Reading an antibody interface with a BspA family protein

The binder, an antibody Fv, covers a surface made mostly of loops, with aromatic, aliphatic and charged side chains, on a BspA family leucine-rich repeat surface protein from Olsenella sp. AM30-3LB.

Target sequence: HFDTSQVTDMRWMFRGCESLTSLDVSSFDTSEVTDMDYMFYDCRSLTLLDVSHFDTSKVTSMRNMFYDCSSLNKITFGDKFVIN

Starting design: VH: EVQLVESGGGLVQPGGSLRLSCAASGFTIEYRHIHWVRQAPGKGLEWVGWIFPVVGLTDYADSVKGRFTISADTSKNTAYLQMNSLRAEDTAVYYCARLDSSRLYWGQGTLVTVSS VL: DIQMTQSPSSLSASVGDRVTITCRASQDISGDLAWYQQKPGKAPKLLIYSADSLQSGVPSRFSGSGSGTDFTLTISSLQPEDFATYYCQQNFDPPLTFGQGTKVEIK

Backbone model:
Amino acid sequence: HFDTSQVTDMRWMFRGCESLTSLDVSSFDTSEVTDMDYMFYDCRSLTLLDVSHFDTSKVTSMRNMFYDCSSLNKITFGDKFVIN
Amino acid sequence: EVQLVESGGGLVQPGGSLRLSCAASGFTIEYRHIHWVRQAPGKGLEWVGWIFPVVGLTDYADSVKGRFTISADTSKNTAYLQMNSLRAEDTAVYYCARLDSSRLYWGQGTLVTVSS
Amino acid sequence: DIQMTQSPSSLSASVGDRVTITCRASQDISGDLAWYQQKPGKAPKLLIYSADSLQSGVPSRFSGSGSGTDFTLTISSLQPEDFATYYCQQNFDPPLTFGQGTKVEIK
């Protein structure tokens, strides 16, 4: 678990975690994040992703954020998940 | 059986518009990247763009930005390529393809001819 | 964008020959490379993924090798049905890019 309350850049954070089958990001505070490019890129074994706590209102870029997450069956979004 | 079927190709004049469909069966497109790739007659393969339907994220090749729009209707399990301001150099067979672990699984393609 | 360069652009060979096609990436793509076969009027068909893994249903005479920037597709004993154009494709970093193609003709 990481304190992310001051983090503005989450680019590439889990990029290429191909064997990861589960991921708990419930403790993340994304309220100051501006960039999520490639954040979950190539997480090929991840089947479920809960980002219901994510606030993307300040995020200006999500390039390839979920690219090739080929096992995903469900993403849980919260009310503050928006595409800018 | 996983299958992608393109439709909607045809003859169109320069400056015209056309919408292609990519109907998927054997899987649901909602959480998959659906790509469009084109091949001009006698030429190689050129990536056009993709959509990630669950959130509506898209990306496009520079050659088509501002003219082409990719969309999806998950209730019909179908992706679309809206092509506007068509030019002769857009003449090609257009394929849709599913991305799965860095590889593409292709439909059979639909021909678009842009000619006056 | 990652440029993919294939060679040769075309070749002619006899049935039974060993055929080798190369693909070079403009930067290190690790092993994230696929090979496709395309026959006239048909969609590309996946042969090899992850540089060296054979797709299900593809004959074992096809093999792939390489890592980093230099990759090879080998057909160990060319058959008449292998007359086609072959493309490499990287997916290490978007956008997807393809080699220019190699046309294999049977003598």

All structures and outcomes here come from computation, not from experiment. Numbering is sequential along each chain, and residues without a chain label belong to the target. Each step is built on and compared with the reference, the best design so far.

1. Q: Heavy-chain D100 and light-chain L96 only graze the target, while heavy-chain S101 lies against R44 and hydrogen-bonds to D68 and S70. What do heavy-chain D100K and S101I do together with light-chain L96W? A: Computed binding goes down, and the reference stays. The tryptophan engages Y67, but the S70 bond and two existing contacts with Y67 disappear, which may outweigh that gain.

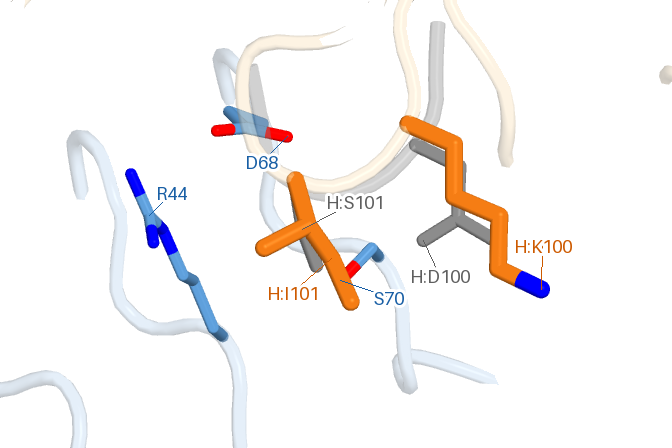
Heavy-chain S101I and D100K near R44, D68 and S70, with old side chains gray, new ones orange and target residues blue. These views use one predicted model apiece and draw its polar contacts as dashes; only those that persist from model to model count as bonds in the text.

2. Q: Heavy-chain H33 rests against F66 and Y67. What follows from H33N? A: It is predicted to strengthen binding and enters the reference. Asparagine gives up F66, keeps Y67 and hydrogen-bonds to the D68 backbone, so a compact amide seems well matched to this loop.

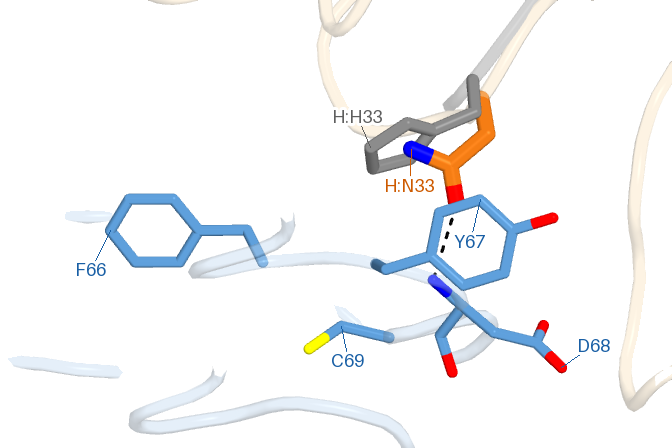
Heavy-chain H33N with F66, Y67, D68 and C69.

3. Q: Heavy-chain Y31 lies along L72 to I75 and bonds to the I75 backbone, V54 touches F77, and L99 contacts Y67 and D68. How do Y31R, V54I and L99V fare together? A: Computed binding falls sharply, so none is kept. Their packing partners are unchanged, and the arginine bonds to the N73 backbone instead. These contacts do little to explain so large a drop.

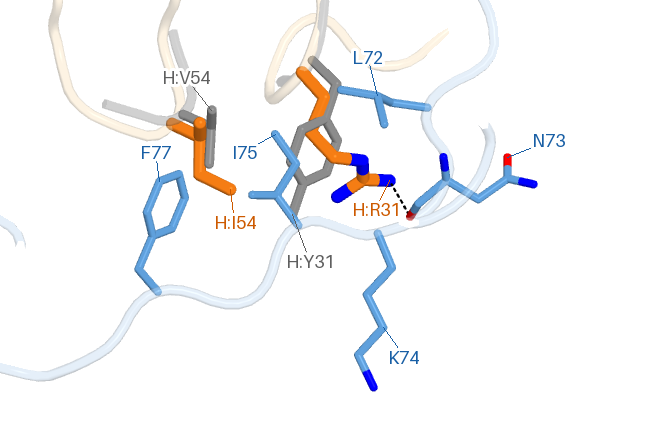
Heavy-chain Y31R and V54I with L72, N73, K74, I75 and F77.

4. Q: Heavy-chain V55 touches F77, S101 contacts R44, D68 and S70, and S102 bonds to R44 and D68. What about V55L, S101W and S102G? A: Computed binding goes up, and all three join the reference. Leucine reaches F66, F77, F81 and I83, tryptophan lies against R44, and heavy-chain positions 101 and 102 keep their backbone bonds to D68. Fuller hydrophobic coverage may help, though no single substitution can be credited.

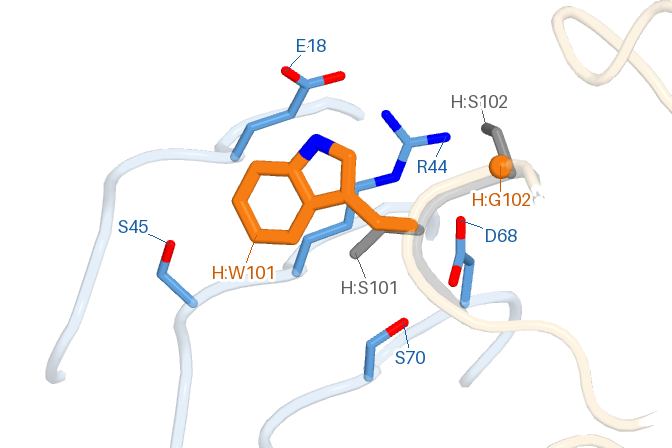
Heavy-chain S101W and S102G with E18, R44, S45, D68 and S70.

5. Q: Heavy-chain L55 sits among F66, F77, F81 and I83. What does L55F change? A: Predicted binding holds roughly level, and leucine stays. The ring adds contact with I75, but leucine probably covers this hydrophobic patch well enough already.

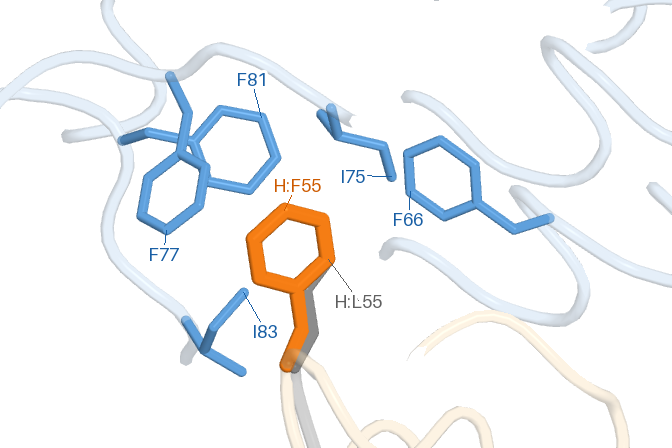
Heavy-chain L55F with F66, I75, F77, F81 and I83.

6. Q: Light-chain N91 hydrogen-bonds to Y67 and D68. How does N91W compare? A: It is predicted to weaken binding and is dropped. Tryptophan lies against R44, while both bonds and the salt bridge from light-chain D32 to R44 vanish. Bulk here seems to disrupt a polar network.

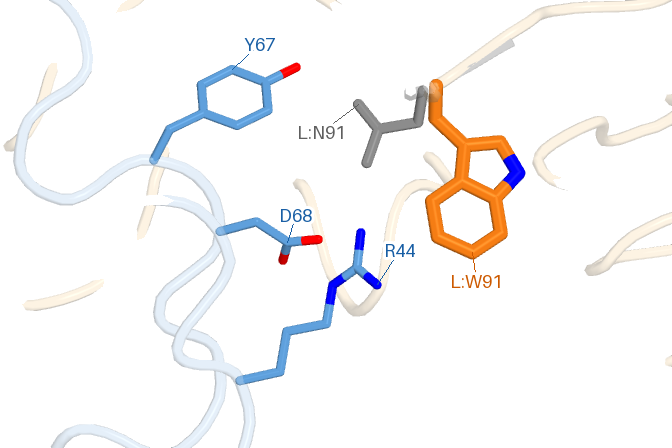
Light-chain N91W with R44, Y67 and D68.

7. Q: Heavy-chain L99 contacts Y67 and D68, heavy-chain G102 bonds to D68 through its backbone, and light-chain D32 pairs with R44 near the acidic E18 and D42. What comes of heavy-chain L99V and G102F with light-chain D32Y? A: Computed binding declines, leaving the reference in place. Both new rings reach Y41 and D42, but the salt bridge goes and heavy-chain W50 leaves N64. The cause cannot be assigned to one substitution.

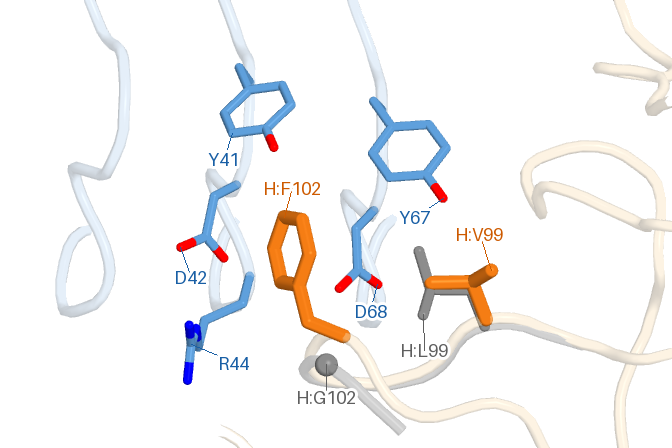
Heavy-chain G102F and L99V with Y41, D42, R44, Y67 and D68.

8. Q: Heavy-chain L99 leans on Y67 and D68. What is the effect of L99M? A: Computed binding scarcely moves, so leucine remains. Methionine touches the same pair, suggesting that a flexible hydrophobic side chain of similar size serves equally well.

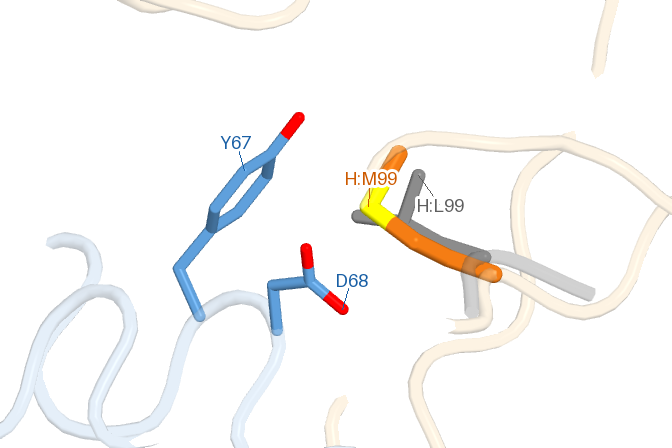
Heavy-chain L99M with Y67 and D68.

9. Q: Heavy-chain D59 forms a salt bridge with R63. What happens with D59N? A: Predicted binding is about the same, and aspartate is retained. Asparagine finds no lasting partner, so the bridge may contribute little, or shifts elsewhere may offset its loss.

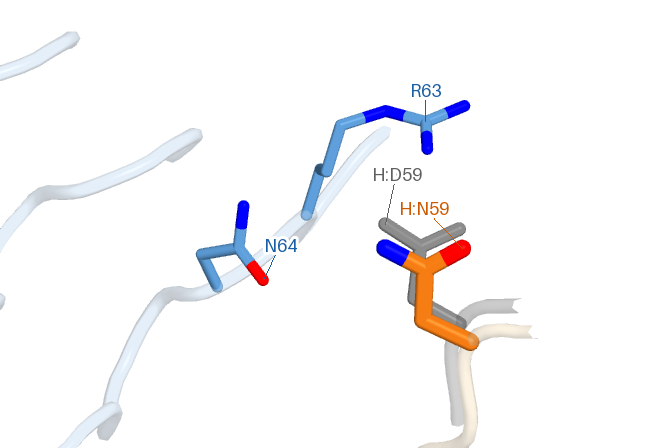
Heavy-chain D59N with R63 and N64.

10. Q: Heavy-chain H35 presses against Y67. Where does H35G lead? A: The substitution is predicted to strengthen binding and is carried forward. Glycine makes no stable contact itself, but heavy-chain W50 switches its hydrogen bond from N64 to Y67, and heavy-chain D59 bonds to N64. Removing the ring may let its neighbours settle more favorably.

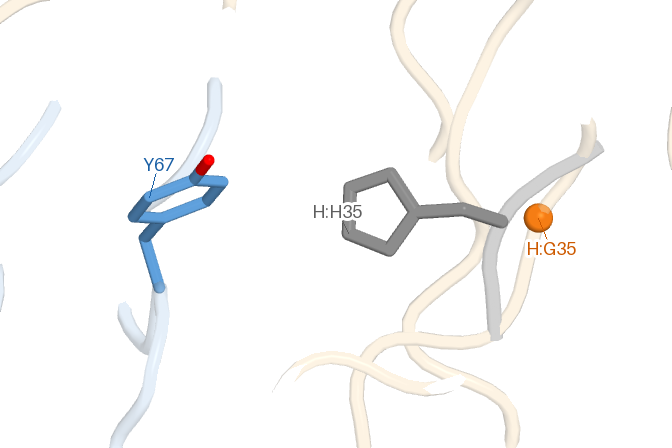
Heavy-chain H35G with Y67.

11. Q: The backbone of heavy-chain G102 bonds to D68. What does G102D do? A: Computed binding goes down, and glycine stays. The bond is lost, and heavy-chain N33 and W50 lose contact with Y67. A carboxylate beside the acidic D68 is plausibly repelled, shifting the loop.

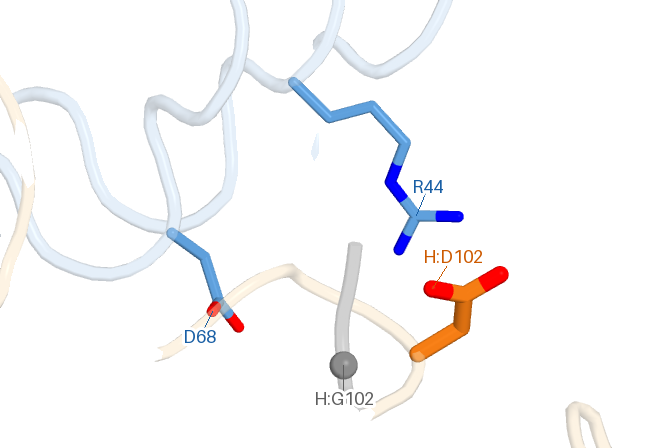
Heavy-chain G102D with R44 and D68.

12. Q: Heavy-chain Y31 runs along L72, N73, K74 and I75. How does Y31F fare? A: Predicted binding is essentially unchanged, and the reference keeps tyrosine. Phenylalanine covers the same stretch, so the hydroxyl appears dispensable.

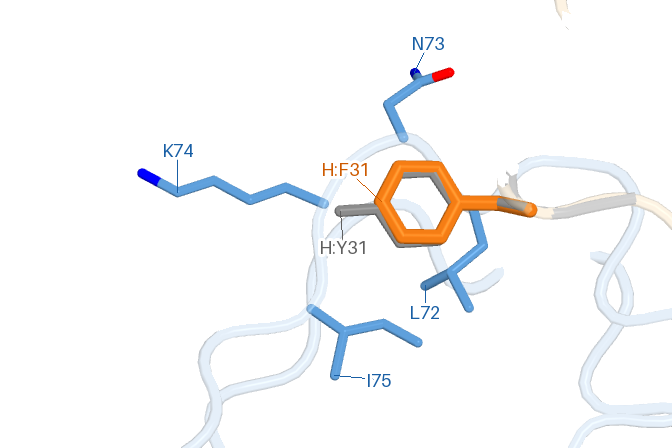
Heavy-chain Y31F with L72, N73, K74 and I75.

13. Q: Heavy-chain L57 touches M62 and I83, heavy-chain D59 engages R63 and N64, and light-chain F92 lies on R15 with backbone bonds to R15 and Y41. What follows heavy-chain L57I and D59G with light-chain F92G? A: The set is predicted to weaken binding greatly and is discarded. Isoleucine misses I83, the heavy-chain glycine holds nothing, and the light-chain glycine keeps only the bond to R15. The losses probably add up.

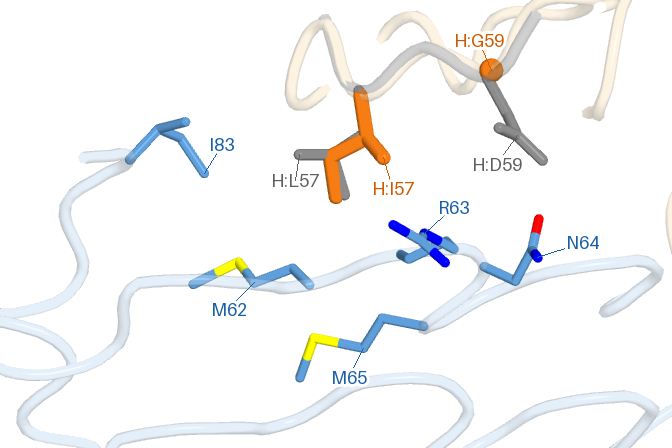
Heavy-chain L57I and D59G with M62, R63, N64, M65 and I83.

14. Q: Heavy-chain L57 contacts M62 and I83, light-chain D32 pairs with R44, and light-chain N91 touches and bonds to Y67. What about heavy-chain L57W with light-chain D32E and N91Y? A: Computed binding drops steeply, and the reference stands. Tryptophan adds M65 and F66, but glutamate sits near E18 and D42 without the salt bridge, and tyrosine gives up Y67. This echoes step 6, although the three effects cannot be separated.

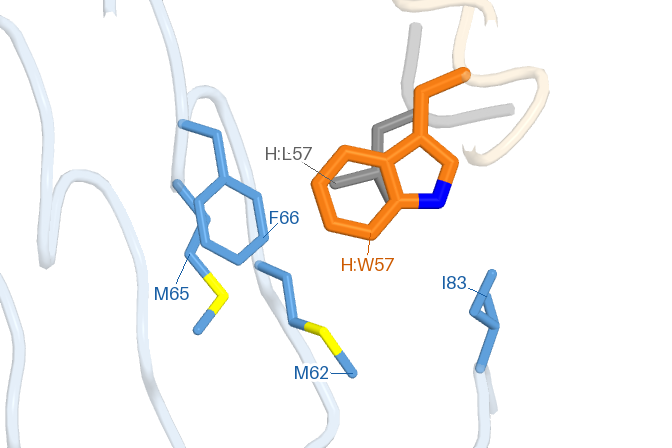
Heavy-chain L57W with M62, M65, F66 and I83.

15. Q: Heavy-chain L99 still meets Y67 and D68. How does L99Y compare? A: A large fall in computed binding rules it out. Tyrosine touches the same residues, but light-chain N91 loses Y67 and light-chain D32 loses R44. A site that accepts leucine or methionine may be too cramped for this ring.

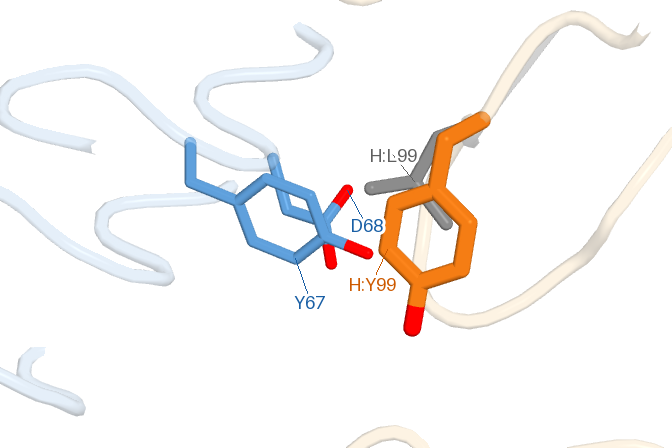
Heavy-chain L99Y with Y67 and D68.

16. Q: Light-chain D32 forms a salt bridge with R44 while lying close to D42. What does D32H bring? A: Computed binding shows no real change, so aspartate stays. Histidine bonds to E18 instead, and that bond, with relief from like-charge repulsion, may balance the lost bridge.

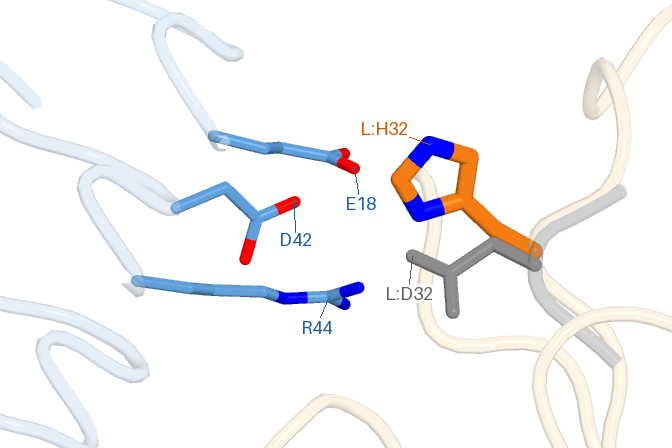
Light-chain D32H with E18, D42 and R44.

17. Q: Light-chain D93 makes a salt bridge with R15. What results from D93F? A: Predicted binding stays much as it was, and the substitution is not adopted. Phenylalanine rests against W12, apparently trading a charge pair for aromatic contact of similar value.

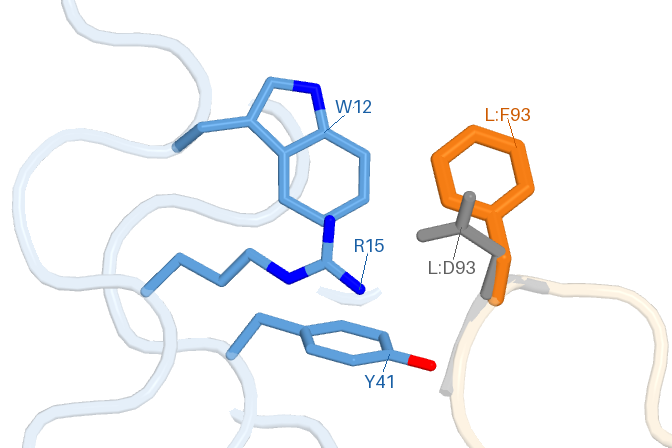
Light-chain D93F with W12, R15 and Y41.

The best design is the reference from step 10, carrying heavy-chain H33N, H35G, V55L, S101W and S102G. It is predicted to bind far more strongly than the starting design, and its modelled interface is a confident one.

Final design: VH: EVQLVESGGGLVQPGGSLRLSCAASGFTIEYRNIGWVRQAPGKGLEWVGWIFPVLGLTDYADSVKGRFTISADTSKNTAYLQMNSLRAEDTAVYYCARLDWGRLYWGQGTLVTVSS VL: DIQMTQSPSSLSASVGDRVTITCRASQDISGDLAWYQQKPGKAPKLLIYSADSLQSGVPSRFSGSGSGTDFTLTISSLQPEDFATYYCQQNFDPPLTFGQGTKVEIK

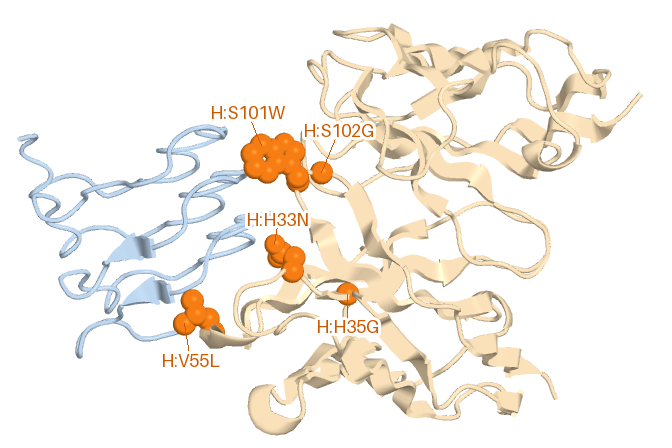
The whole final complex, with the target pale blue, the binder pale orange and side chains that differ from the start as orange spheres.

The predictions favor a binder that surrounds Y67 and D68 without crowding them. That means asparagine at heavy-chain 33 and light-chain 91, glycine at heavy-chain 35 alongside heavy-chain W50, leucine or methionine at heavy-chain 99, and backbone bonds to D68 from heavy-chain 101 and 102, here tryptophan and glycine. They also favor leucine or phenylalanine at heavy-chain 55 for the patch of F66, F77, F81 and I83, and accept either tyrosine or phenylalanine at heavy-chain 31 along L72 to I75.

The salt bridges to R15, R44 and R63 each appear replaceable on their own. The choices to avoid, by these predictions, are a large ring at light-chain 91, tyrosine at heavy-chain 99, aspartate at heavy-chain 102, and trimming several contacts at once.